A tyrosine on a strand, flanked by loops rich in charged side chains, marks this site on a putative metal-dependent enzyme of the double-stranded beta helix superfamily, from the Rhizobium/Agrobacterium group. The binder is a nanobody. All structures and outcomes here come from a model, not an experiment.

Target: MLLSSSAYQDVKMNEVLGELANRSSFLVREYLRSTRETLELMLAKPELLKGIPLRSEPGTYSRNLLLGEGDMSVWAMTWASGAKTSIHDHHCSCCFGVLQGSLTEIRYHSLEGNKVVERERVARNAGFIDCLLPSGPNIHMMANESSEDVISIHIYGYDHMLHKTSVRQEYEVVAG

Starting nanobody: EVQLVESGGGLVQAGGSLRLSCVASGITISDDNMAWYRQPPGNERDWVATIEGGSTNYADSVKGRFTVSRDNAKNTLYLQMNSLEPEDTATYYCWDNWYDIWGQGTLVTVSS

Predicted starting complex, target first:
């Protein structure tokens, strides 16, 4: 006798919240479509970056702010050979595209505390685009393991005036 | 005013050790991507080591001999240099990547 949910179809609360859920899911998908389409355009037209000075230093990666608009920021990243990030997850939505070169993305599985083990390693070549919501820990590291410079474009769902980075937490690899 | 000030350089015999310090003022460097670079006499500036949060990365030429670290309470970045070689002779610079701010440098001379 668990008609409480079905009996409550006569009360409009389930319909109200169901409509909110459907509408919200649609808006989130449209946001991700917009960010992906923007990345596709920027990757197809690298001349859009012409005349924009991009910082680059040996051995590291650099961030170059292209747009800060409320809870959204757009960055061009330059990655010298050997550059890598920390192992981290994110507090915001994260979309990126590789404009030039090849980035290695290393994904991790969490253990106790801040410890992780490597789960997979994959090359993200020029033209690659990925978009995701901050729906849970997506622990990774990005690295330029090649001998050539890499350029990538990132769209984050954070206000750069309020946060230094998209990083929520950093992790440590368990040494073998 | 925002600045980075390096110290701890000097003359040292090959095989010796030095610890460089980079004190930040006007900003908080906790978790920032920061790096040490060095410029040997008459040569281009070379990358030495990077720290981002707690993660570190080193140039092959210094790996195993140098250690970068950070003391958030003192707002200070360190470079511990062990087993020094004459080829390590250079002016060492501290850099905060997020703010794009460089220190003035500290000279390290390693004699044979």

Numbering runs sequentially along each chain, not by an antibody scheme. Every swap is made in the reference, the best binder so far.

The first trial puts methionine in place of Asn33, a CDR1 residue that grazes target Tyr61. Engineered into the reference, the swap is predicted to loosen binding. Methionine rests against target Thr60 and Tyr61, so added contact alone does not explain the result.

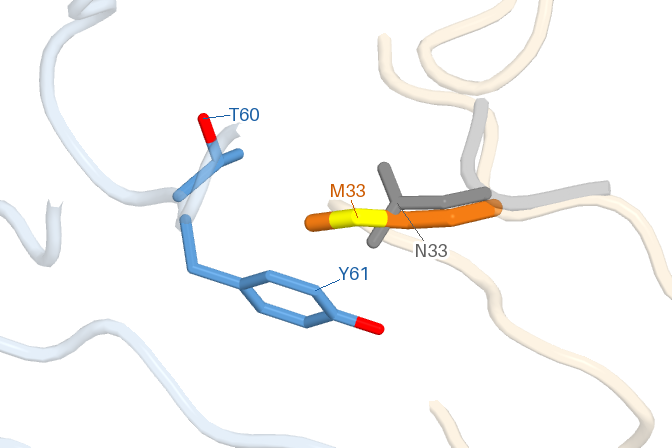
Methionine in place of Asn33 near target Thr60 and Tyr61, with the old side chain gray, the new one orange and target residues blue. Only one of the repeated predictions is pictured each time, with dashes for its possible hydrogen bonds; only those that persist from model to model count as bonds in the text.

Next comes valine in place of Gly53, in CDR2 at the fringe of target Glu170. The binder greatly underperforms the reference in the prediction. No reliable pose emerges, perhaps because the loop needs glycine's small size or backbone freedom.

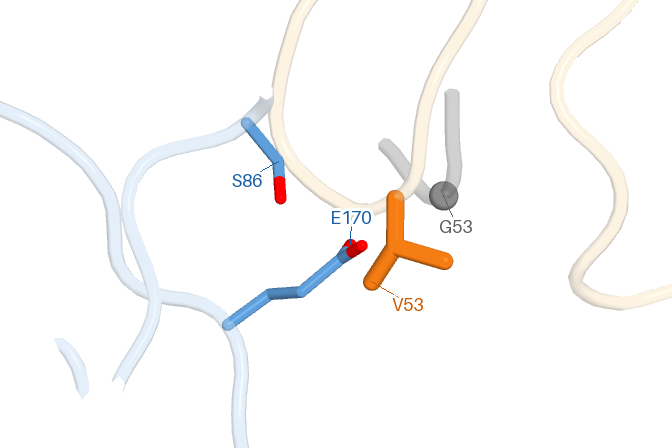
Valine in place of Gly53, overlaid on the reference pose, with target Ser86 and Glu170.

Aspartate in place of Thr50, which brushes target Gly59 and Thr60 from CDR2, comes with glutamine in place of Gly53. This binder is expected to stick far worse than the reference. Its placement is uncertain, and losing the glycine may be reason enough.

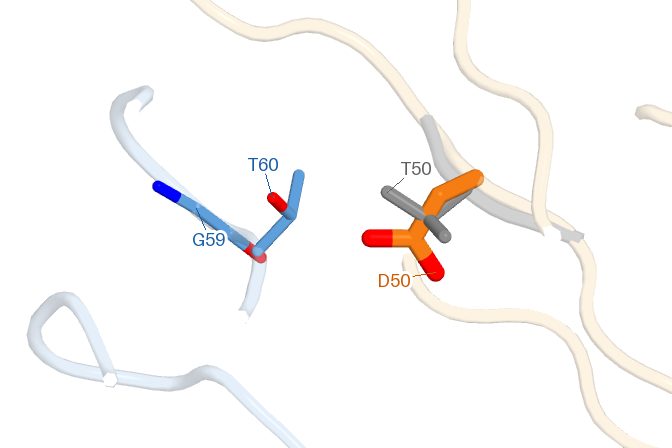
Aspartate in place of Thr50, overlaid on the reference pose, with target Gly59 and Thr60.

The following trial pairs glutamine in place of Glu52 with tyrosine in place of Trp98. Glu52, in CDR2, hydrogen-bonds to target Tyr61 and rests on it, Thr85 and Ser86; Trp98, in CDR3, lies against target Tyr61, Arg63 and Thr165. Together the swaps sharply loosen predicted binding. Glutamine keeps only Tyr61, while the new tyrosine meets Arg63 and Lys164. Lost packing at either position could be responsible.

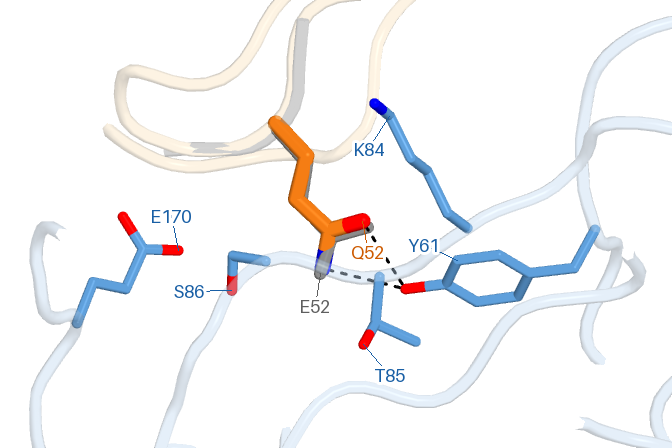
Glutamine in place of Glu52, with target Tyr61, Thr85, Ser86 and Glu170.

Histidine in place of Asn57 accompanies glutamate in place of Asp100. Asn57, in CDR2, hydrogen-bonds to the target's Gly82 backbone and leans on Lys84; Asp100, in CDR3, forms a salt bridge with target Arg55. The computed performance falls far below the reference. The model finds no dependable pose even with the negative charge retained, and neither swap can be singled out.

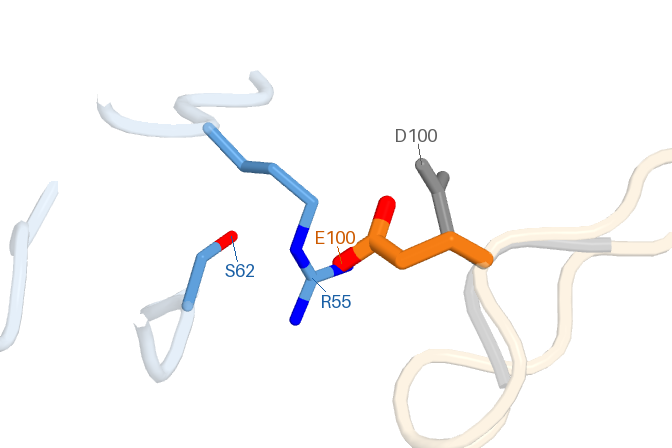
Glutamate in place of Asp100, overlaid on the reference pose, with target Arg55 and Ser62.

Alanine in place of Gly54, in CDR2 near target Glu170, joins methionine in place of Asn97, which hydrogen-bonds from CDR3 to target Arg55 and the Tyr61 backbone. The binder bearing both is predicted to stick much worse. Alanine still skims Glu170, and methionine merely lies against Tyr61. The missing hydrogen bonds are a plausible cost, though alanine may also strain its loop.

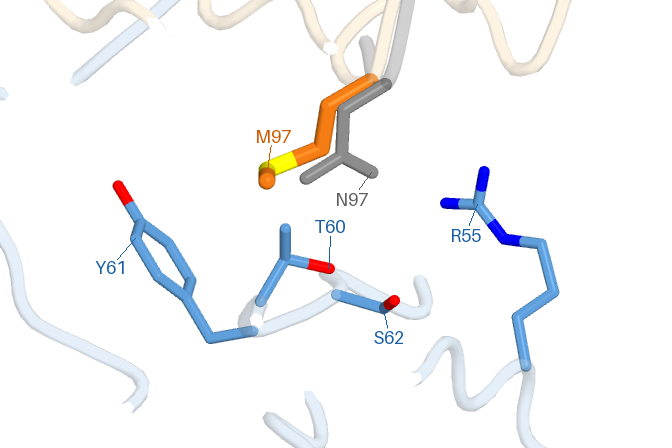
Methionine in place of Asn97, with target Arg55, Thr60, Tyr61 and Ser62.

Leucine in place of Asn33 returns to the light contact with target Tyr61. The swap loosens modelled binding. Leucine presses on the ring, but binder Asn97 loses a hydrogen bond to target Arg55 and binder Trp98 leaves target Thr165. As with methionine, a hydrophobic side chain seems a poor substitute for the small amide.

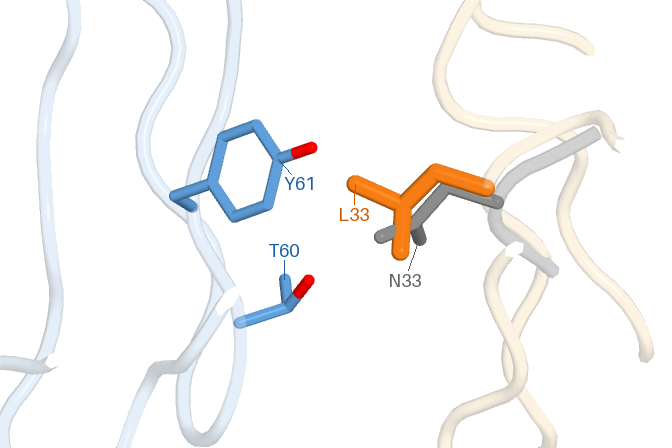
Leucine in place of Asn33, with target Thr60 and Tyr61.

Serine in place of Thr28, whose CDR1 backbone hydrogen-bonds to target Lys164, is tried with arginine in place of Thr50, beside target Gly59 and Thr60. In the model, this binder trails the reference by a wide margin. No trustworthy pose results. Arginine may crowd the target loop, but its effect is not isolated.

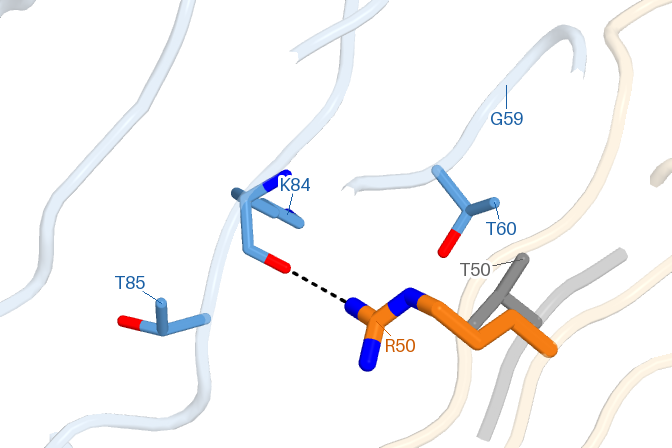
Arginine in place of Thr50, with target Gly59, Thr60, Lys84 and Thr85.

Glutamate in place of Thr28, at that same Lys164 contact, comes with asparagine in place of Ser55, a CDR2 residue just reaching target Ser86 and Ile87. The binder is expected to hold far less well than the reference. Glutamate keeps the backbone bond without adding a salt bridge. Asparagine settles on Ser86 while binder Glu52 loses its packing there, suggesting competition for space.

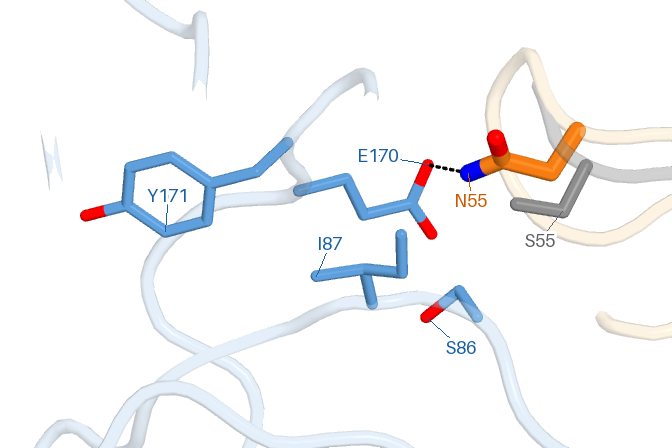
Asparagine in place of Ser55, with target Ser86, Ile87, Glu170 and Tyr171.

Phenylalanine in place of Ser30 alters a CDR1 residue that scarcely meets target Lys164. The swap roughly preserves predicted binding, and the reference stays. The ring makes equally little contact, so this position probably lies outside the working interface.

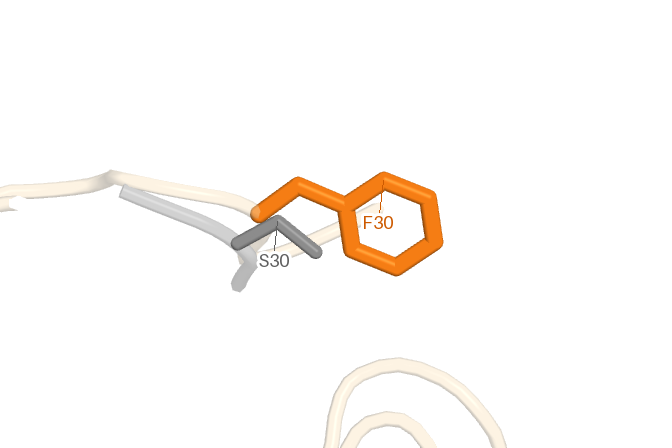
Phenylalanine in place of Ser30, with no target residue close enough to draw.

Arginine in place of Gly53 brings a positive charge to the spot near target Glu170. The model has the binder greatly underperforming the reference. Arginine lies against Glu170 without a salt bridge, and binder Glu52 loses its packing on target Tyr61 and Ser86. A side chain here appears to disturb CDR2.

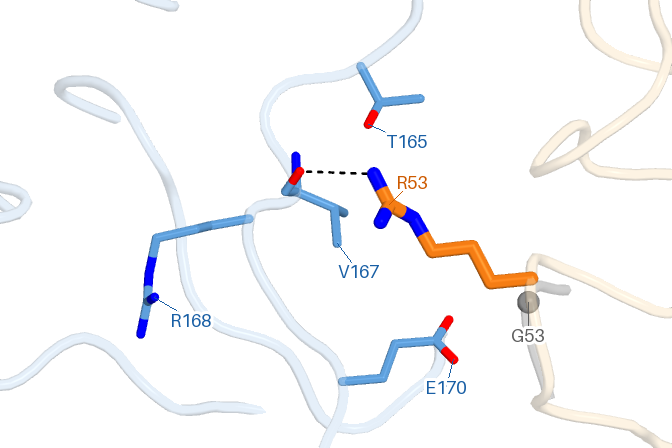
Arginine in place of Gly53, with target Thr165, Val167, Arg168 and Glu170.

Serine in place of Gly53, again by target Glu170, is combined with threonine in place of Asp100, the partner of target Arg55. This binder is computed to stick far worse. Its pose is unresolved, and the loss of either the glycine or the charge could account for that.

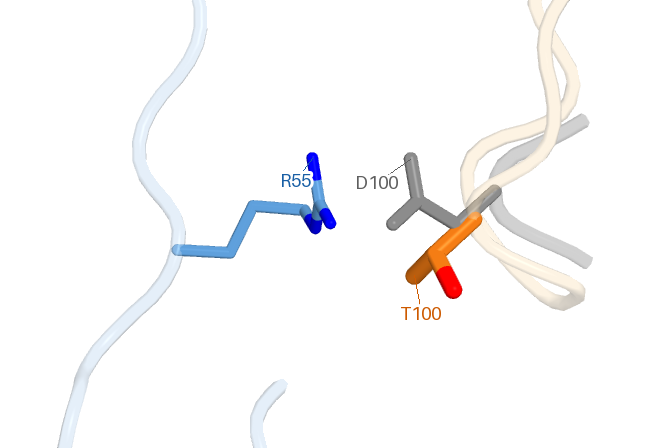
Threonine in place of Asp100, with target Arg55.

Histidine in place of Glu52 and histidine in place of Asp100 change the residues facing target Tyr61 and Arg55, respectively. The pair severely loosens predicted binding. No convincing pose remains, possibly because a mostly neutral ring cannot reproduce the carboxylates' polar contacts.

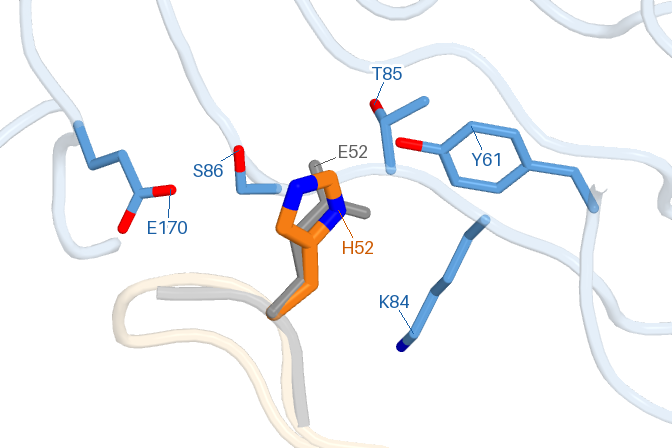
Histidine in place of Glu52, overlaid on the reference pose, with target Tyr61, Thr85, Ser86 and Glu170.

Glycine in place of Ser30, on the edge of target Lys164, comes with tryptophan in place of Asn57, which meets target Gly82 and Lys84. The binder outperforms the reference in the prediction and replaces it, carrying both swaps forward. Glycine remains peripheral. Tryptophan gives up the Gly82 bond but spreads across target Lys84, Thr85 and Ser86. Binder Trp98 gains a backbone hydrogen bond to target Arg63 and loses its packing on Tyr61, while binder Asn97 loses a bond to Arg55. The broad indole plausibly drives the gain, though neither swap is tested alone.

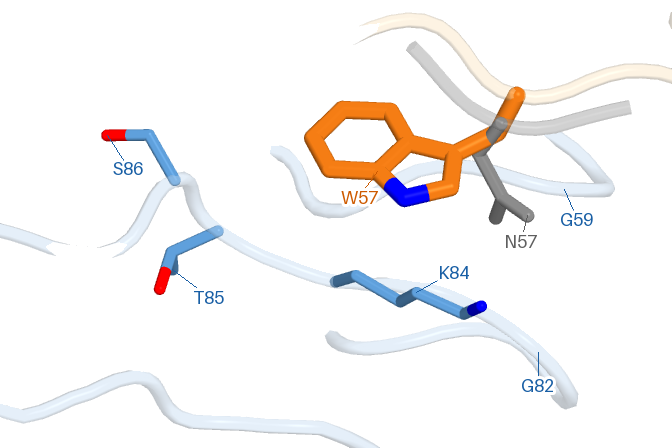
Tryptophan in place of Asn57, with target Gly82, Lys84, Thr85 and Ser86.

Glutamate in place of Tyr99 changes a CDR3 residue resting on target Lys164. This binder is expected to stick better than the reference and takes over that role. Glutamate keeps the packing and adds a salt bridge, while binder Asn33 closes onto target Tyr61. Pairing with the lysine's charge likely explains the improvement.

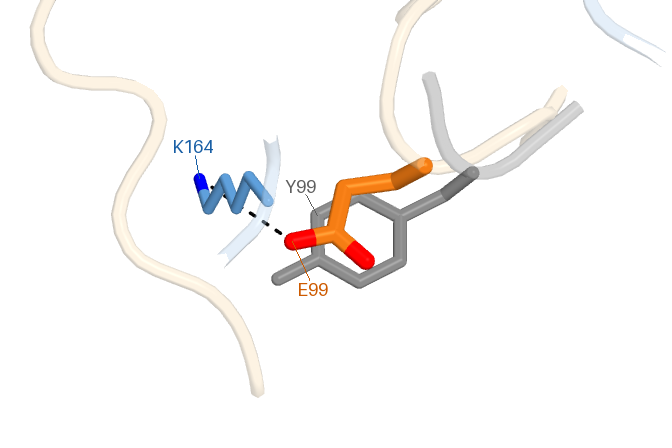
Glutamate in place of Tyr99, with target Lys164.

Threonine in place of Asn33, now against target Tyr61, accompanies serine in place of Asp100, still bridged to target Arg55. These swaps loosen modelled binding. Threonine hardly reaches the ring, serine offers Arg55 a neutral hydrogen bond, and binder Trp98 loses hydrogen bonds to target Tyr61 and Arg63. Either the lost charge or the shifted contacts could matter.

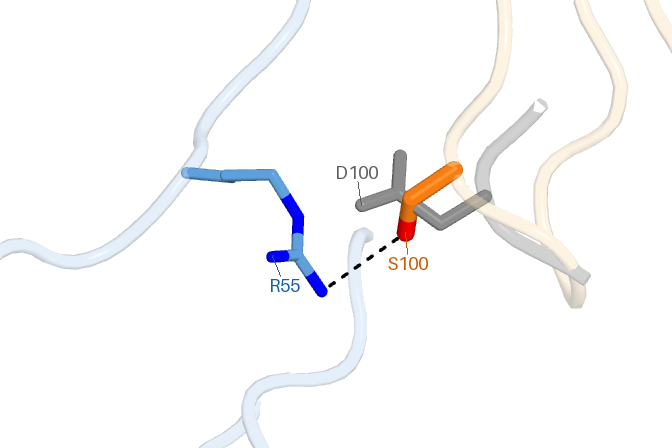
Serine in place of Asp100, with target Arg55.

Alanine in place of Glu52 is paired with histidine in place of Gly54. In this reference, Glu52 hydrogen-bonds to target Tyr61 and Ser86, and the Gly54 backbone to target Glu170. The binder is predicted to underperform the reference. Both new residues make only glancing contact. Removing the like charge near Glu170 apparently does not repay the lost hydrogen bonds.

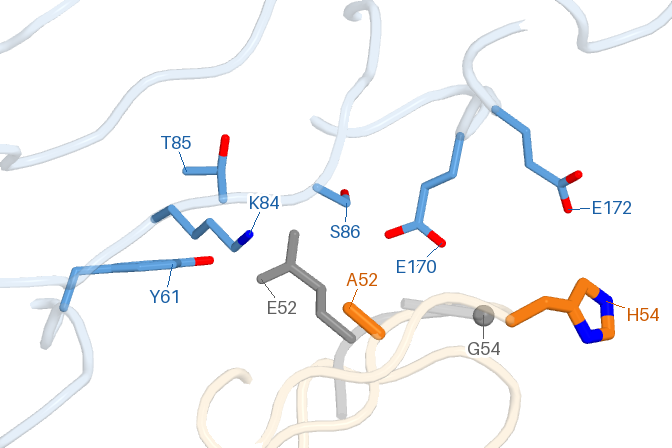
Alanine in place of Glu52 and histidine in place of Gly54, with target Tyr61, Thr85, Ser86 and Glu170.

The best design overall carries Gly30, Trp57 and Glu99. It is predicted to bind far better than the start, with a confidently modelled interface.

Final nanobody: EVQLVESGGGLVQAGGSLRLSCVASGITIGDDNMAWYRQPPGNERDWVATIEGGSTWYADSVKGRFTVSRDNAKNTLYLQMNSLEPEDTATYYCWDNWEDIWGQGTLVTVSS

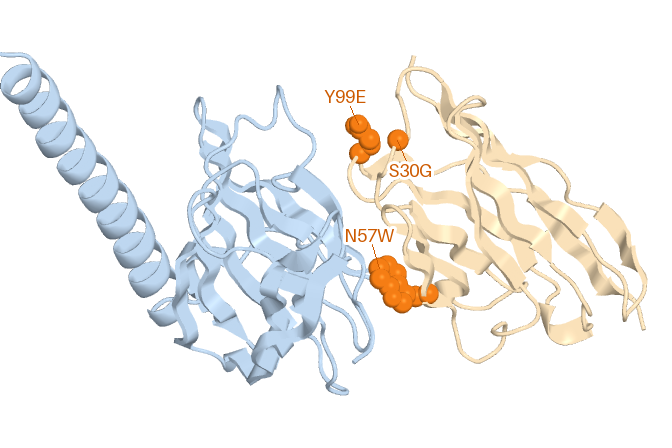
The final complex, target pale blue and binder pale orange, with side chains that differ from the start as orange spheres.

The predictions favor acidic partners for the target's basic residues: binder Asp32 and Glu99 at Lys164, and Asp100 at Arg55. Around target Tyr61, they favor hydrogen bonds from binder Glu52, Asn97 and Trp98, with Asn33 alongside. The evidence for Glu52, Asn97, Trp98 and Asp100 comes from paired swaps.

Broad aromatic side chains appear to suit the target's loops. Binder Trp57 covers Lys84 to Ser86, while binder Tyr37, Trp47, Trp95 and Trp102, never varied, cover Glu57 to Thr60. Binder position 30 seems tolerant. The predictions argue against any side chain at binder position 53, larger hydrophobic residues at 33 and, less directly, charged residues at 50 or enlarging Gly54.